How does a protein grip a surface that has few large side chains to hold? This site on the multifunctional methyltransferase subunit TRM112-like protein from Pelagomonadales consists of a strand and the end of a nearby helix, with many small residues. A binder has to find hydrogen-bond partners there while fitting against modest patches of nonpolar surface.

The target sequence is: MRLLTLNTLKCTRKDVTDGRLRLVATKVEVRQNSEFDAEFLEHVLPTLEWPSLVASASTVGVTLPPALDDALRGDEAFLRALQHVLFDVHVIEGQLVCEESGQTFPIEEGRPNMMLDEGLL

The starting binder is a nanobody (VHH): DVQLVESGGGLVQPGGSLRLSCAASGDILSINAGGWYRQAPGKQRELVATINSDGYTNYADSVKGRFTISRDNAKNTVYLQMNSLRPEDTAVYYCNALVRRSRTLLEAYWGQGTLVTVSS

Structure prediction before any mutation:
Amino acid sequence: MRLLTLNTLKCTRKDVTDGRLRLVATKVEVRQNSEFDAEFLEHVLPTLEWPSLVASASTVGVTLPPALDDALRGDEAFLRALQHVLFDVHVIEGQLVCEESGQTFPIEEGRPNMMLDEGLL
Amino acid sequence: DVQLVESGGGLVQPGGSLRLSCAASGDILSINAGGWYRQAPGKQRELVATINSDGYTNYADSVKGRFTISRDNAKNTVYLQMNSLRPEDTAVYYCNALVRRSRTLLEAYWGQGTLVTVSS
């Protein structure tokens, strides 16, 4: 699963307020770059859970700015690092951890399982 | 291959200090993220602290202000400085690290654990 897709996921428990998830990666594959598309990145950027993405990028050795500012929209080095983090980094094994509840969601064979046990519905 | 070896555990009085070390050895390029976990008898393993490649740290609430995670990249080693130890800190402490195996592969490994006993 690409980090872009993982960054969109939220905790599925009904008793959490914001549902933020922390990535714990145990197997990661870094694949070859897709074609760089600055216009697409500009559309995606406001939809990202930025603090989570900064933490996930740091796990794989990519430093992103802790805060976004408008000057970054024209920074090609920043946009190429963002492209790499979002599209080239694939989490194969790991888990997503709800910051609020501690609920975990396994990632197996590159696929997160966001389902809850019936006893927790 | 890759091995993580913990050291520095032992018996200590309440209010004492210990420093744990986790050395990674084998065919690795770097440690991308390191962490310490602990498991007390009859309890689930819990996160204590993490440190990323750029030095970003995170701590469990139960250890904030008392424990400090750090790293030495030249030695491929992650440390846990434990101060103001309490009986409830008694556990087996495990190192976990996400290591870069190649340009394209990162994998996580666990150490065998080191026992910390805080006598009451």

Numbering is sequential along each chain, with no antibody scheme. The structures are computed, and every verdict rests on a prediction about the interface rather than a measured affinity.

At the start, the binder's CDR3 loop pairs with the target strand at T26, V28 and V30, while CDR1 and CDR2 meet the helix end at S58 to V60. Each design makes one swap in the baseline, the best design so far.

What does L106V do in CDR3? The binder's L106 makes a backbone hydrogen bond with target V28 and rests against V28 and V60. Predicted binding is much weaker. No reliable bound arrangement emerges, perhaps because the shorter valine cannot bridge strand and helix as leucine does.

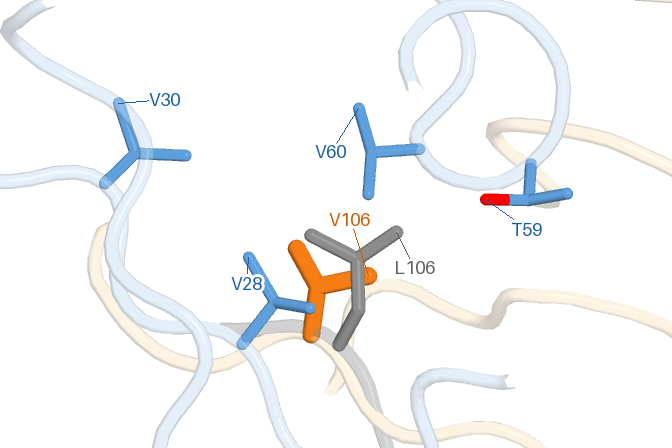
L106V near target V28, V30, T59 and V60, with the old side chain gray, the new one orange and target residues blue. Dashes in these pictures mark polar contacts in a single prediction; the description keeps to bonds found in a majority of the models.

How does R100D fare? In CDR3, R100 hydrogen-bonds to the backbone of target V60. The swap brings a large predicted loss, and the binder's placement becomes uncertain. Aspartate is short and negative, so it probably cannot replace arginine as a donor to a backbone carbonyl.

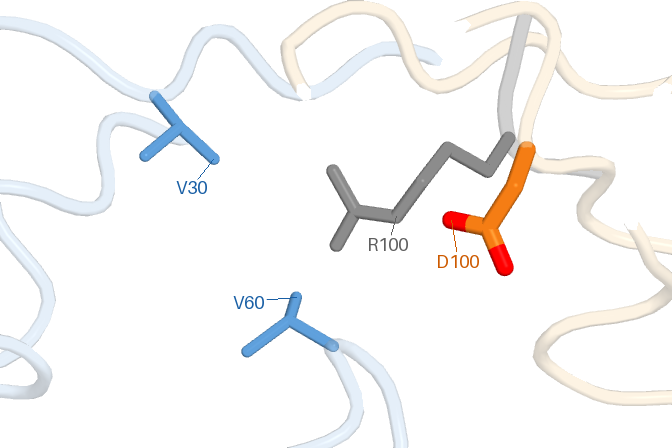
R100D laid onto the earlier design's pose, near target V30 and V60.

What about R100P, at the same link to the target's V60 backbone? This design is predicted to bind far worse, with no dependable docking. Proline also lacks a hydrogen-bond donor, which suggests a shared cause with aspartate, and its ring may constrain the loop.

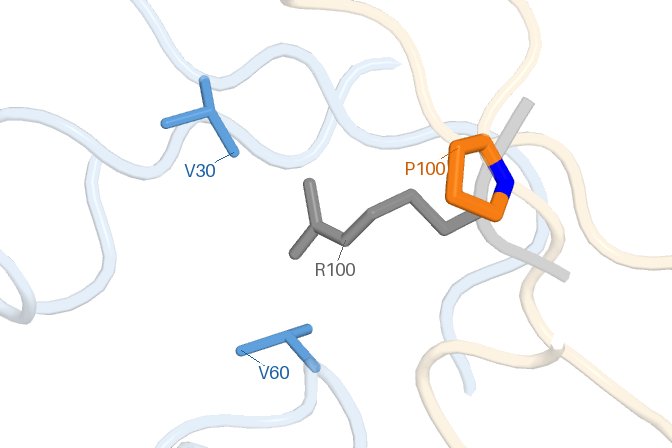
R100P near target V30 and V60.

What follows from shortening an acid with E107D? The binder's E107 only grazes target T26 and K27. The swap is predicted to be strongly deleterious, leaving no trustworthy model of the complex. The charge is unchanged, and such faint contacts do not explain the result.

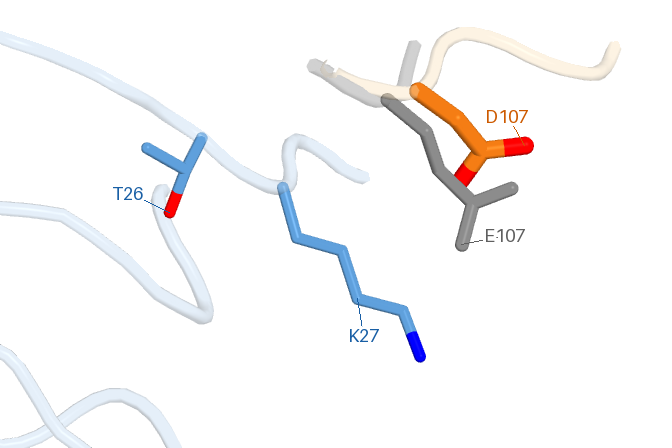
E107D laid onto the earlier design's pose, near target T26 and K27.

How does S53F change CDR2? The binder's S53 hydrogen-bonds to the backbone of target S58. Predicted binding is stronger, and this design becomes the baseline. F53 gives up that bond and lies against target G61. Glycine leaves the backbone exposed, plausibly offering a surface that a flat ring can cover.

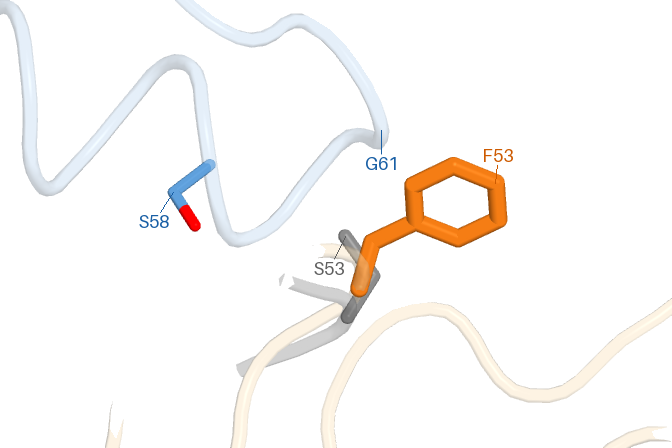
S53F near target S58 and G61.

What happens with T104I in CDR3? T104 pairs backbone to backbone with target V30 and also packs against it. The swap is expected to reduce affinity. I104 keeps both interactions, but binder A33 loses its packing on target T59, as does binder N52 on target S58. A larger, nonpolar side chain here may shift how the other loops sit.

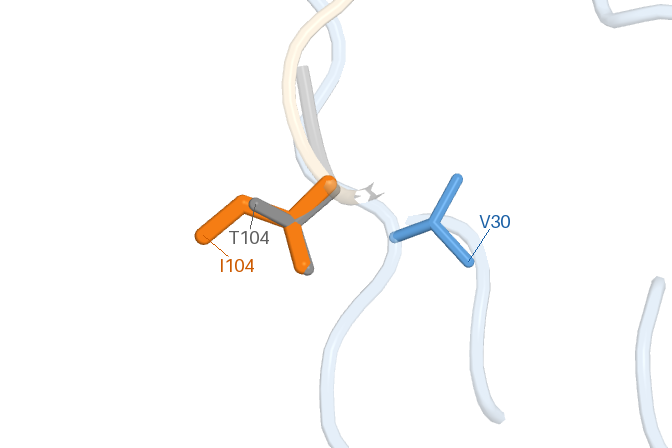
T104I beside target V30.

What does reversing a charge with E107R do? The binder's glutamate lies at the fringe of target T26 and K27. A large predicted loss follows, and the binder finds no convincing position. Repulsion from K27 is conceivable, but it cannot account for the earlier loss with aspartate. Glutamate's length and charge may both matter.

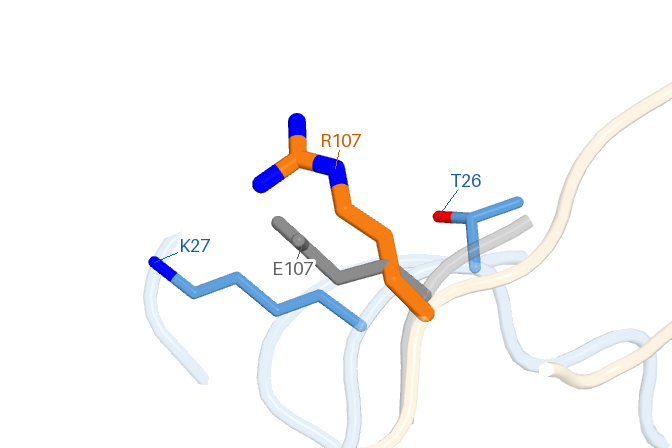
E107R near target T26 and K27.

What comes of Y56S in CDR2? Y56 has no persistent contact with the target. The design is predicted to bind better and becomes the baseline. S56 makes no steady contact either, but other binder residues adjust. N32 trades a backbone bond at target V60 for one at T59, and D54 gains a bond from its backbone to target S58. A33 no longer packs on T59, and N52 loses a bond to S58. The benefit seems indirect, perhaps a resettling of the loops once the bulky ring is gone.

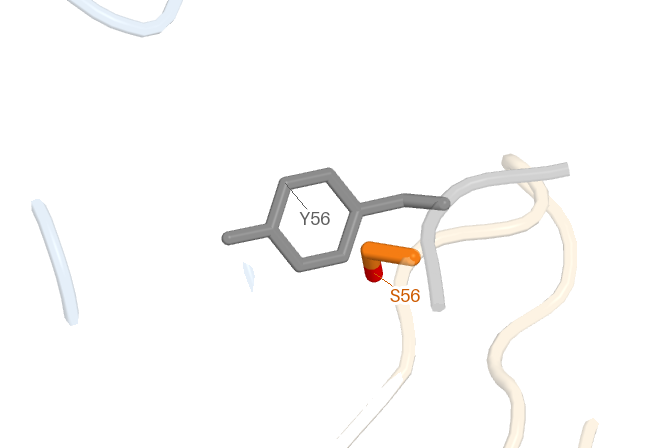
Y56S, with no target residue close enough to be drawn.

How does A108P affect CDR3? A108 sits against target T26 and shares a backbone hydrogen bond with it. Predicted binding is far weaker, and the complex cannot be modelled with confidence. Proline has no backbone NH and restricts the chain's shape, either of which could disrupt strand pairing.

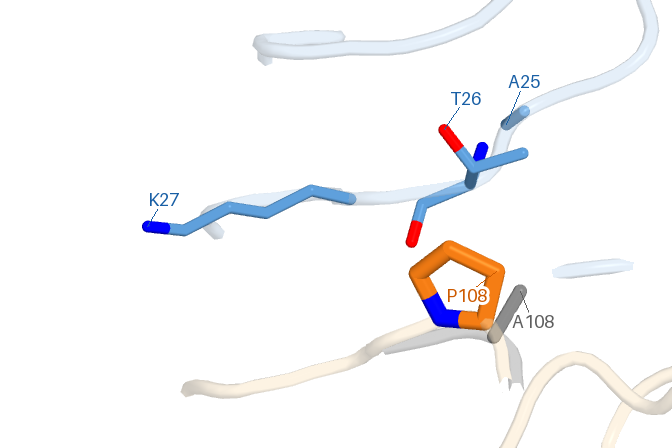
A108P laid onto the earlier design's pose, near target A25, T26 and K27.

What is the effect of N32G in CDR1? N32 hydrogen-bonds to the backbone of target T59. The swap is expected to reduce affinity sharply. G32 has no lasting contact, and although binder F53 now touches target V60, binder R100 loses its bond to V60 and D54 loses its backbone bond to target S58. The asparagine probably helps hold several loops in register at the helix end.

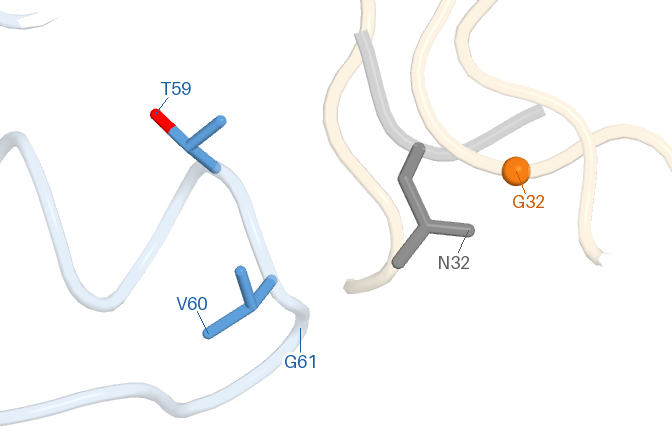
N32G near target T59, V60 and G61.

Where does T104N lead? The binder's T104 pairs with the backbone of target V30. This swap is predicted to be neutral, so the baseline keeps threonine. N104 makes the same bond, which needs no particular side chain. Together with the isoleucine result, this suggests that a modest polar residue suits the position.

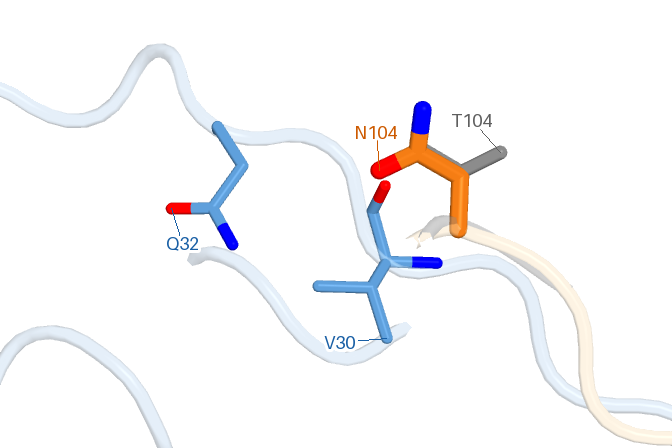
T104N near target V30 and Q32.

What does L98F do in CDR3? L98 rests against target T26. The design is predicted to bind much worse. F98 reaches target T26, V28 and T59, and binder E107 now packs against target K27, but binder D54 loses its hydrogen bonds to target S58. The ring may wedge CDR2 out of place, so added contact in one spot costs bonds in another.

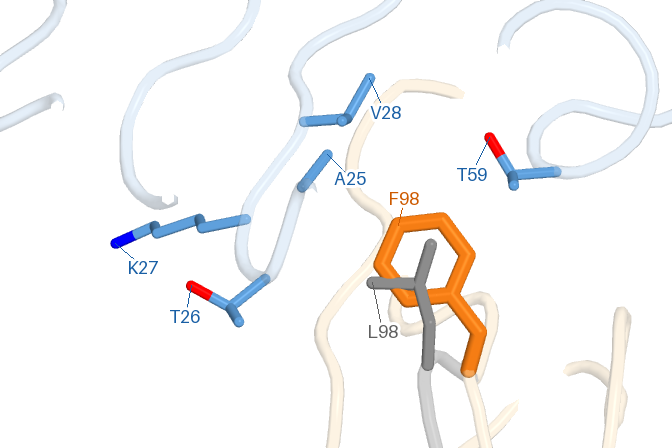
L98F near target A25, T26, K27, V28 and T59.

How does A108S fare? The binder's A108 has a backbone bond and a packing contact with target T26. The result is a predicted gain, and serine is carried into the baseline. S108 keeps the same interactions, so the contacts do not explain the gain. A small hydroxyl may simply suit the partly polar surroundings.

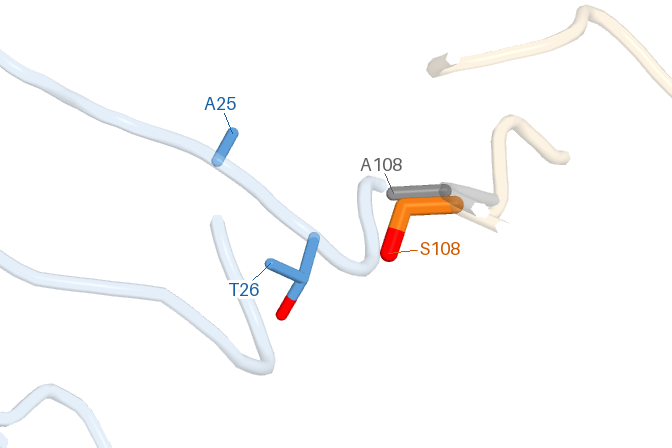
A108S near target A25 and T26.

What happens when F53S restores the original residue in this newer baseline? The binder's F53 covers target G61. Predicted binding is weaker. S53 regains its bond to the backbone of target S58, and binder N32 switches from target T59 to V60. Binder N52 packs on T59 but loses its bonds to the backbone of target A55 and T59. The ring appears to help position CDR2, beyond making its own contact.

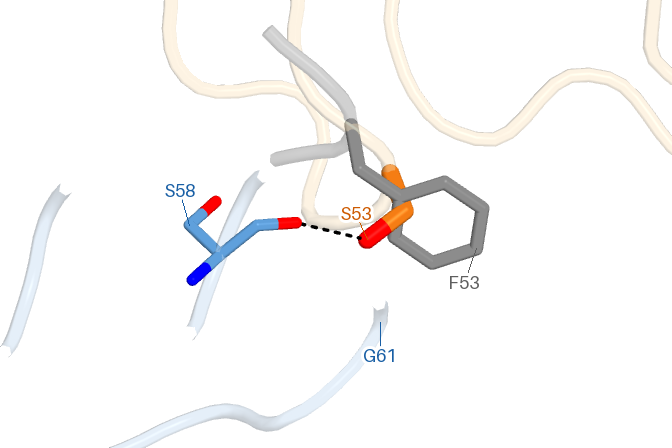
F53S near target S58 and G61.

What does T104I do now that the binder carries S56 and S108? T104 still shares a backbone bond with target V30. The swap is predicted to be deleterious. I104 preserves the pairing, but binder N52 loses its hydrogen bonds to target A55 and T59. As before, the losses appear at the helix, suggesting that isoleucine alters the seating of the whole binder.

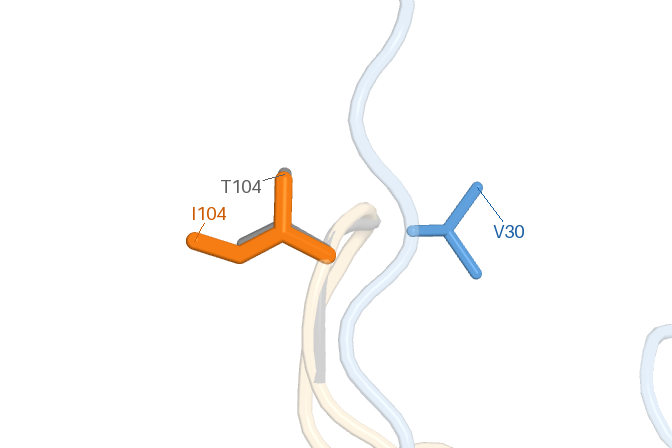
T104I beside target V30.

What about trading an acid for an amide with D54N? In CDR2, D54 packs against target S58 and hydrogen-bonds to it through both backbone and side chain. This brings a predicted loss. N54 merely brushes target S58 and T63, and binder N52 loses its bonds to target A55 and T59. A carboxylate is probably the better acceptor for the serine hydroxyl, and may steady the neighboring asparagine.

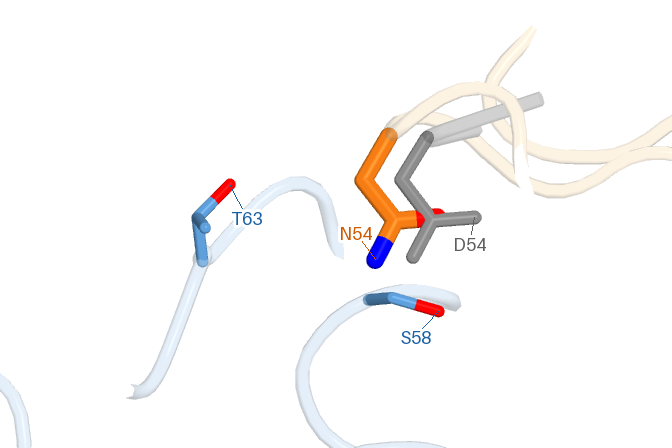
D54N near target S58 and T63.

How does S108R play out? The binder's S108 touches target T26 and pairs with its backbone. Predicted binding is much weaker. R108 keeps those contacts and adds bonds to the backbone of target A25 and T59. However, CDR2 shifts toward target G61 and T63, N52 loses its hold on target A55 and S58, and binder N32 loses its bond to T59. The long side chain likely intrudes at the helix and displaces a better arrangement.

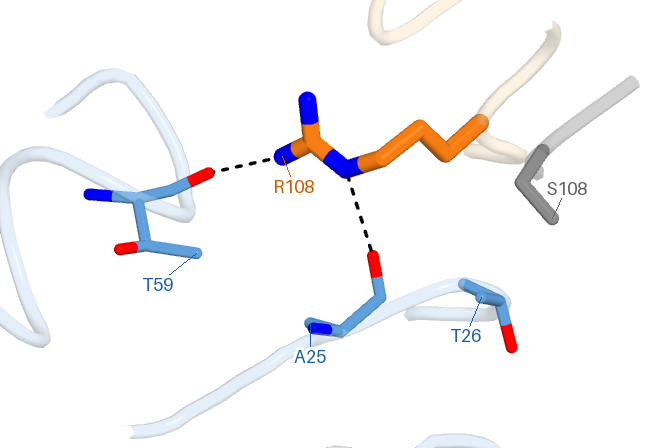
S108R near target A25, T26 and T59.

What does moving a branch point with L98I do? The binder's L98 lies against target T26. The swap is predicted to be highly deleterious, and no credible bound structure results. Isoleucine matches leucine in size but branches nearer the backbone. Since phenylalanine also brings a large predicted loss, this position seems to depend on shape as well as hydrophobicity.

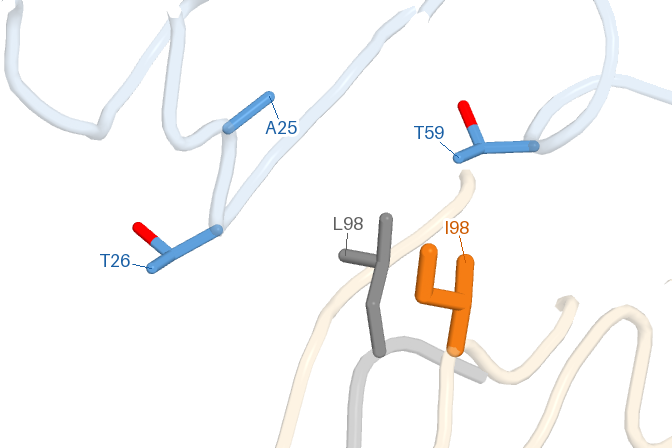
L98I near target A25, T26 and T59.

The best design overall carries S53F, Y56S and A108S. It is predicted to bind far better than the start, and its interface is modelled with confidence.

Its sequence is: DVQLVESGGGLVQPGGSLRLSCAASGDILSINAGGWYRQAPGKQRELVATINFDGSTNYADSVKGRFTISRDNAKNTVYLQMNSLRPEDTAVYYCNALVRRSRTLLESYWGQGTLVTVSS

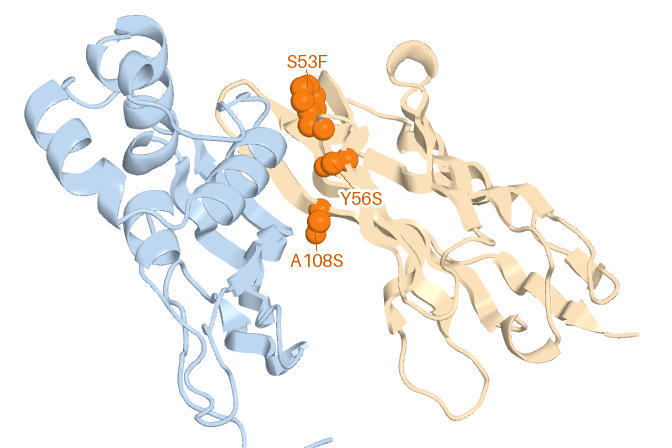
The final complex, with the target pale blue, the binder pale orange and the side chains that differ from the start as orange spheres.

Along the target strand, the predictions favor backbone pairing from binder positions 104, 106 and 108 to target V30, V28 and T26, with binder L105 against target K27. Position 104 suits polar threonine or asparagine, and 108 needs a small residue, with serine preferred. Leucine is favored at 98 and 106, and glutamate at 107 despite its light contact.

At the helix end, the predictions favor polar binder side chains that meet the target backbone: N32 at T59, N52 at A55 and T59, and R100 at V60. They also favor an aspartate at 54 for target S58, a phenylalanine at 53 over target G61, and serine over tyrosine at 56, outside the direct interface.

The predictions argue against proline or a long side chain at 108, isoleucine at 104, reshaping the two leucines, and removing the donors at 32 and 100. Extra contacts are not expected to help when they cost the binder its hydrogen bonds around the helix end.